# A minibinder for a type I restriction endonuclease

Our target was a type I restriction endonuclease from Alphaproteobacteria, possibly a single domain of it: MSTGKDHTSPDATYPLARPGNYTGFSEALVENAAIDLMKDLGWRFEDPVMIAPDGPQRRRVSNTEVILQGLLEEAAQRLNPHIPDEALRSALKRVQVSETPSLIEENRRIHRFLVDGIDVEYRRPDGTIKGDKVRLIDFANPSNNDLMVTHQFTVVEGGHNRRPDVVAFVNGLPLVVIELKNAASENAT

Our starting design was a 66-residue minibinder: MPNYVLKAKFFGKVDKYIYLTILAAILYLQLLNKNIKIEIERDDELDDEELELLLKYYKQVKNKYS

The site combined helices and strands. The target's helices presented Leu37, Asp40, Leu41 and His111, a strand ran from Leu175 to Asn182, and loops supplied Trp43 and Phe139. All structures and binding changes here were computed, not measured.

Each round mutated the parent sequence, meaning the best binder so far. The starting design had no reliable predicted placement on the target, so we could not say what its residues touched.

## The binder's first strand and first helix

Round 1 put methionine in place of Phe11 and tyrosine in place of Lys13, in the loop after the first strand. The complex was predicted to bind less tightly than the parent's. Its placement was still uncertain, leaving no contacts to explain why.

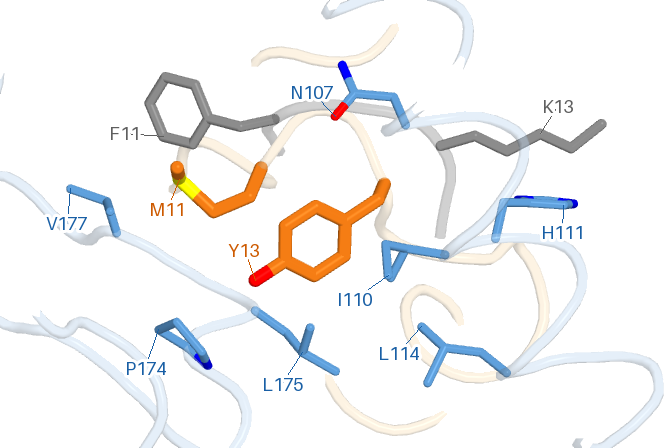
Methionine in place of Phe11 and tyrosine in place of Lys13 near target His111, Leu114 and Leu175, with the old binder overlaid on the new pose (old side chains gray, new orange, target blue). These views use one predicted model apiece and draw its polar contacts as dashes; the description keeps to bonds found in a majority of the models.

Round 2 tried phenylalanine in place of Asn3, near the amino terminus, and arginine in place of Tyr57, in the second helix. With these present, the binder's hold was expected to loosen. Again, no dependable structure emerged.

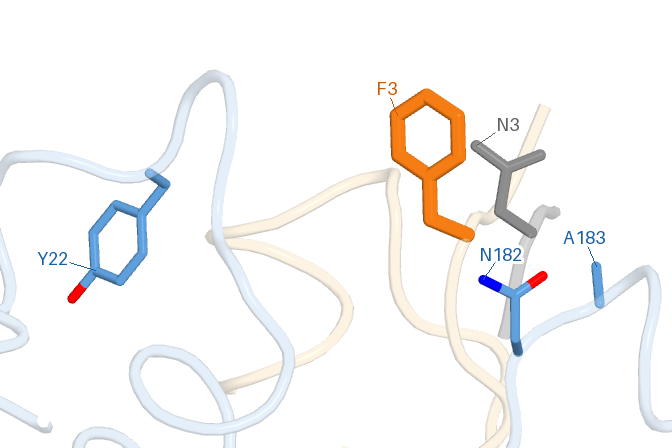
Phenylalanine in place of Asn3, with target Tyr22, Asn182 and Ala183.

Round 3 put leucine in place of both Phe11 in the loop and Ala25 in the first helix. Once these mutations were made, the modelled interaction was undermined, for no visible reason.

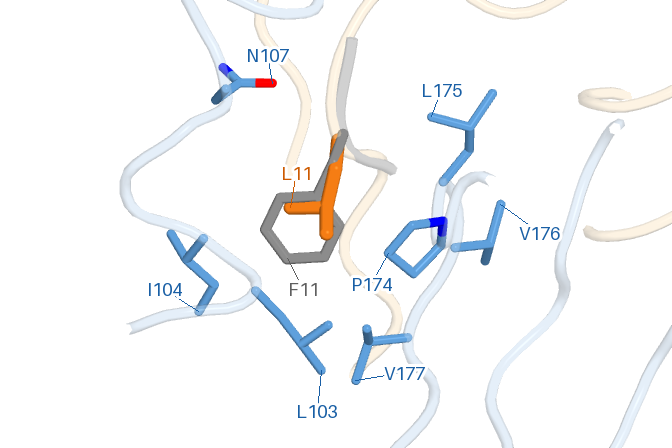
Leucine in place of Phe11, with target Pro174, Leu175 and Val177.

Round 4 brought tyrosine in place of Thr21 and methionine in place of Leu29, both in the first helix. The pair was predicted to be unfavorable for binding, and the binder's position stayed unresolved.

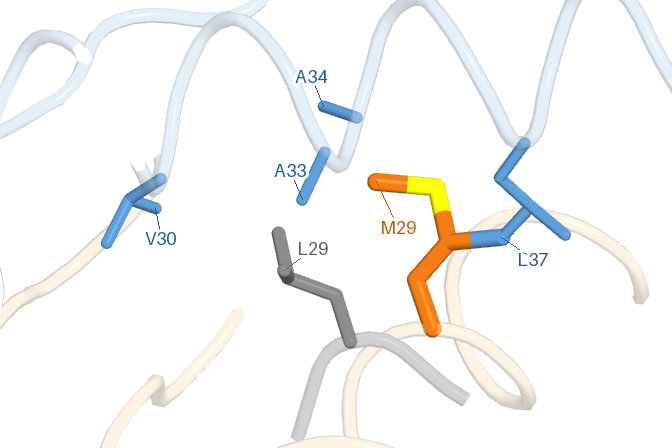
Methionine in place of Leu29, with target Val30, Ala33, Ala34 and Leu37.

Round 5 changed the first strand, with histidine in place of Tyr4 and valine in place of Leu6. The computed complex bound less tightly than the parent's and offered no trustworthy contacts.

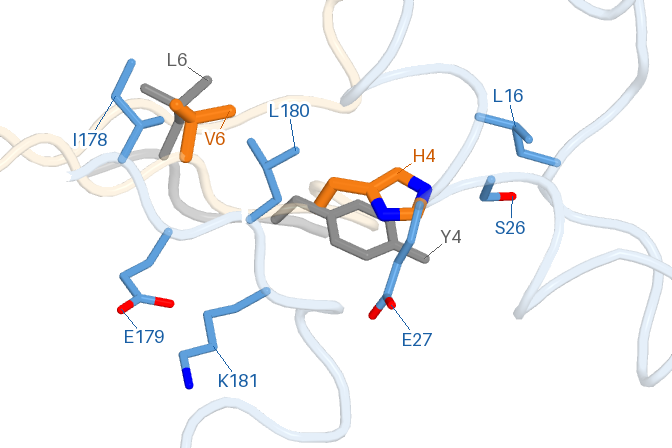
Histidine in place of Tyr4 and valine in place of Leu6, with target Ser26, Ile178 and Leu180.

Round 6 put glutamate in place of Ala8 in that strand and phenylalanine in place of Tyr17 in the first helix. With both present, the predicted hold loosened. The contacts remained unknown, and the starting design was still the parent sequence.

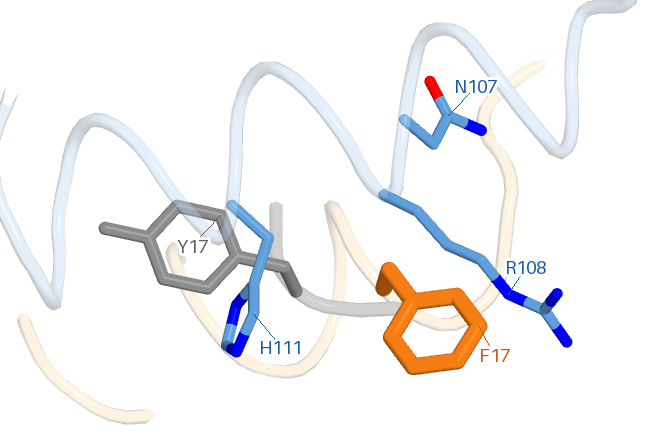
Phenylalanine in place of Tyr17, with target Asn107, Arg108 and His111 and the old binder overlaid on the new pose.

Round 7 put valine in place of both Ala8 in the strand and Ile22 in the helix. The modelled interaction was strengthened, and this became the parent sequence. The binder now had a definite placement, with Val8 against the target's Ile178 and Val22 against its Trp43. Valine favors strands and may have steadied this one, though either mutation could have been responsible.

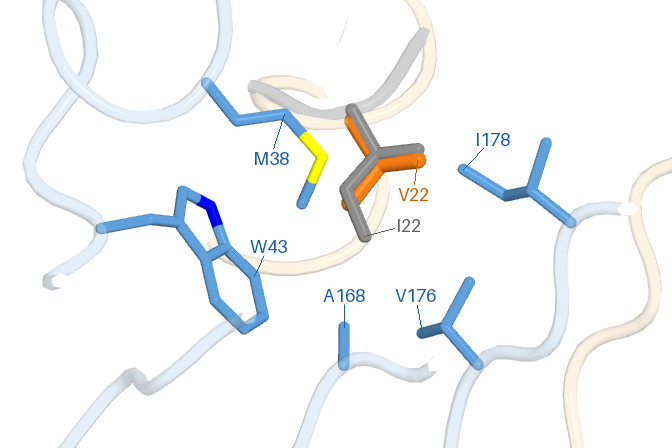
Valine in place of Ile22, with target Met38, Trp43 and Val176.

## The amino terminus and second helix

Round 8 tried aspartate in place of Asn3, which made a backbone hydrogen bond with the target's Ala183, and leucine in place of Val61, which touched the target's Leu37 and Leu41. The pair was predicted to be highly favorable for binding and was carried forward. Both positions kept their partners, so the contacts alone did not explain the gain. Perhaps the longer leucine fitted that nonpolar patch better.

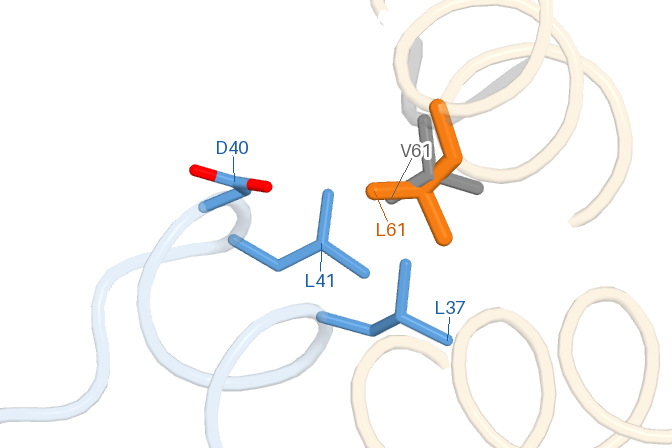
Leucine in place of Val61, with target Leu37, Asp40 and Leu41.

Round 9 put glutamate in place of both Tyr4, which lay against the target's Leu180 and Asn182, and Tyr57, which covered its Leu41. The complex was predicted to bind far less tightly, and the variant was dropped. The binder lost its defined position, plausibly because charges had replaced rings that shielded target leucines.

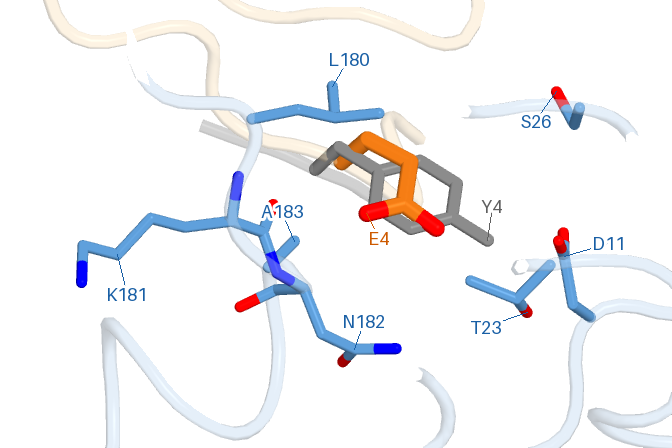
Glutamate in place of Tyr4, with target Ser26, Leu180 and Asn182.

## The binder's loops and adjoining helices

Round 10 brought aspartate in place of Gly12, which grazed the target's His111 and Leu114, and alanine in place of Ile18, which met its Trp43, Leu147 and Val170. With these present, the hold was expected to tighten, and both were kept. Asp12 hydrogen-bonded to the target's His111, while Ala18 retained only the tryptophan contact. The binder's Phe11 gained the target's Ile110, His111 and Leu114, although Tyr4 left the target's Asn182. The new hydrogen bond may have anchored the loop, or the smaller alanine may have let it settle.

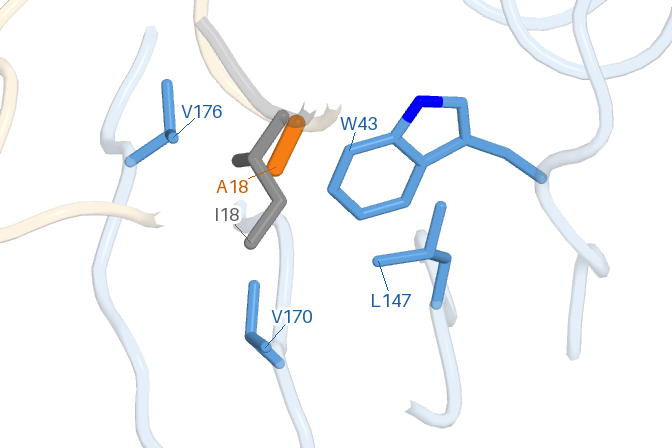
Alanine in place of Ile18, with target Trp43, Leu147 and Val170.

Round 11 combined valine in place of Lys9, glycine in place of Asp15, threonine in place of Asn33 and phenylalanine in place of Gln60. Lys9 had paired backbones with the target's Val177, Asp15 had skimmed the patch around its Phe139, and Asn33 had no lasting partner. Gln60 had touched the target's Leu41 and hydrogen-bonded to its Asp40 backbone.

The predicted interaction was undermined, so the parent sequence stayed. Val9 kept the pairing, Gly15 only brushed the patch, and Thr33 remained free. Phe60 lay against the same partners without the hydrogen bond. The binder's Lys7 also lost a salt bridge to the target's Glu186, and Phe11 left the target's Ile110 and His111. Any of these losses could have mattered.

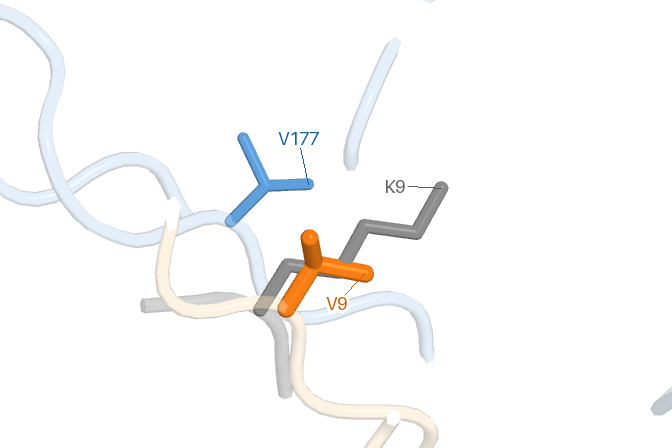
Valine in place of Lys9, with target Val177.

Round 12 put lysine in place of Ala18, which touched the target's Trp43, and isoleucine in place of Leu29, which met its Ala34 and Leu37. This was computed to be strongly unfavorable for binding and was discarded. No reliable placement survived. A long, charged lysine probably suited the nonpolar pocket poorly, though isoleucine may also have disturbed the helix.

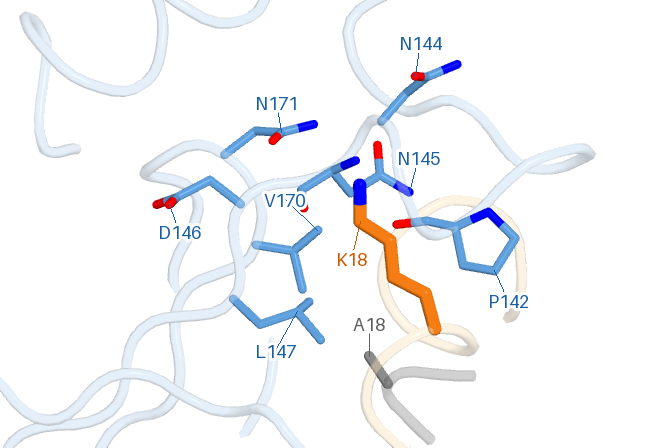
Lysine in place of Ala18, overlaid on the earlier pose, with target Pro142, Leu147 and Val170.

Round 13 tried arginine in place of Asn33, which had no steady partner, and tyrosine in place of Lys64, which formed a salt bridge with the target's Asp40. With both present, the predicted hold loosened sharply, and neither was kept. The binder's position became uncertain. Tyrosine could not supply the salt bridge, a likely cost, but the arginine was never tested alone.

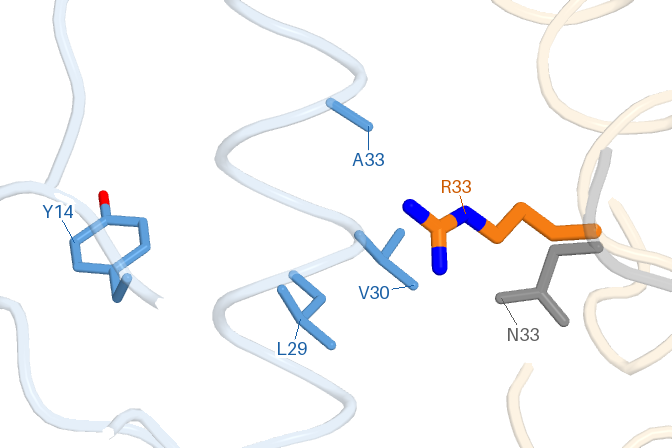
Arginine in place of Asn33, with target Tyr14, Leu29, Val30 and Ala33.

Round 14 combined alanine in place of Val14, phenylalanine in place of Asp15, valine in place of Ile36 and lysine in place of Leu55. Val14 had touched the target's Leu175, Asp15 had hardly reached its Phe139 patch, and Ile36 had met its Val30. Leu55 had no regular contact.

The modelled complex bound more tightly and gave us a new parent sequence. Phe15 nestled among the target's Ile137, Phe139, Pro142, Asn145 and Val170, and Ala14 also met that Phe139. Val36 kept its partner, and Lys55 stayed free. Phe11 traded the target's helix around His111 for its Val177, while Asp12 gained the target's Leu114. An aromatic ring filling a largely nonpolar patch seemed the likeliest explanation, although no variant isolated it.

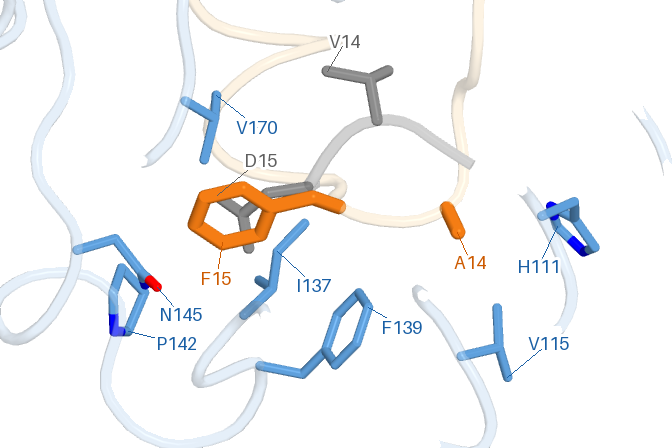
Phenylalanine in place of Asp15 and alanine in place of Val14, with target Ile137, Phe139, Pro142 and Val170.

Round 15 put isoleucine in place of Phe15, in that same patch, and proline in place of Thr21, which touched the target's Leu41 and hydrogen-bonded to its Trp43. The predicted interaction was severely undermined, and the parent stood. The binder shifted: Ile15 met the target's Leu175, Pro21 had no stable partner, and the binder's Val5 and Tyr17 lost contacts too. Proline may have distorted the helix, and isoleucine may have been a poor substitute for the ring.

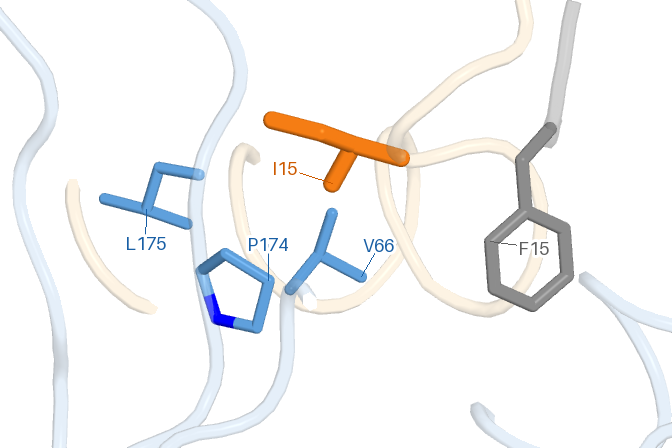
Isoleucine in place of Phe15, with target Val66, Pro174 and Leu175 and the old binder overlaid on the new pose.

Round 16 tried tryptophan in place of Lys9, the backbone partner of the target's Val177, and phenylalanine in place of Thr21, beside its Leu41 and Trp43. The pair was predicted to be very unfavorable for binding and was set aside. The binder could no longer be placed reliably. Like proline, phenylalanine lacked threonine's hydroxyl, suggesting that the hydrogen bond mattered, though either ring's bulk could have interfered.

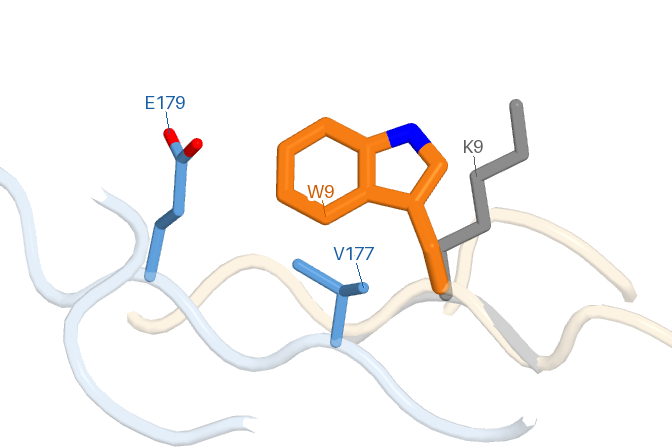
Tryptophan in place of Lys9, with target Val177 and Glu179.

## The whole interface

The best design came from round 14, retained the mutations of rounds 7, 8 and 10, and was predicted to bind far better than the start: MPDYVLKVKFFDKAFKYAYLTVLAAILYLQLLNKNVKIEIERDDELDDEELELLKKYYKQLKNKYS

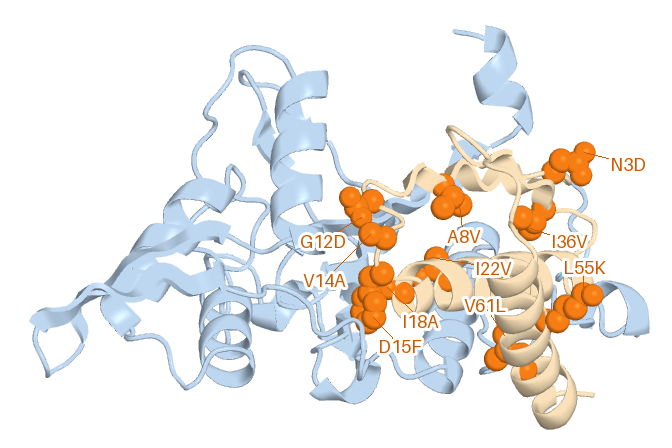
The final complex, with the target pale blue, the binder pale orange and side chains that differ from the start as orange spheres.

So what did this target want? The predictions favored a binder strand pairing through the backbones of positions 3, 5, 7, 9 and 11 with the target's Leu175 to Ala183 stretch. The binder's Tyr4, Leu6, Val8 and Phe10 covered nonpolar side chains there, while Lys7 complemented the target's Glu186. In the loop, the favored combination included a hydrogen-bonding aspartate at 12, facing the target's His111, and an aromatic ring at 15, facing its Phe139 patch.

Along the helices, the predictions favored modest side chains around the target's Trp43: alanine at 18, threonine at 21 and valine at 22. The binder's Leu29, Tyr57 and Leu61 covered the patch formed by the target's Leu37 and Leu41, and Lys64 supplied a positive charge for the target's Asp40.

Because mutations always came in groups, the warnings remained inferences. The predictions argued against charges at binder positions 4, 8, 18 and 57, proline or a bulky ring at 21, and giving up either the ring at 15 or the salt bridge at 64.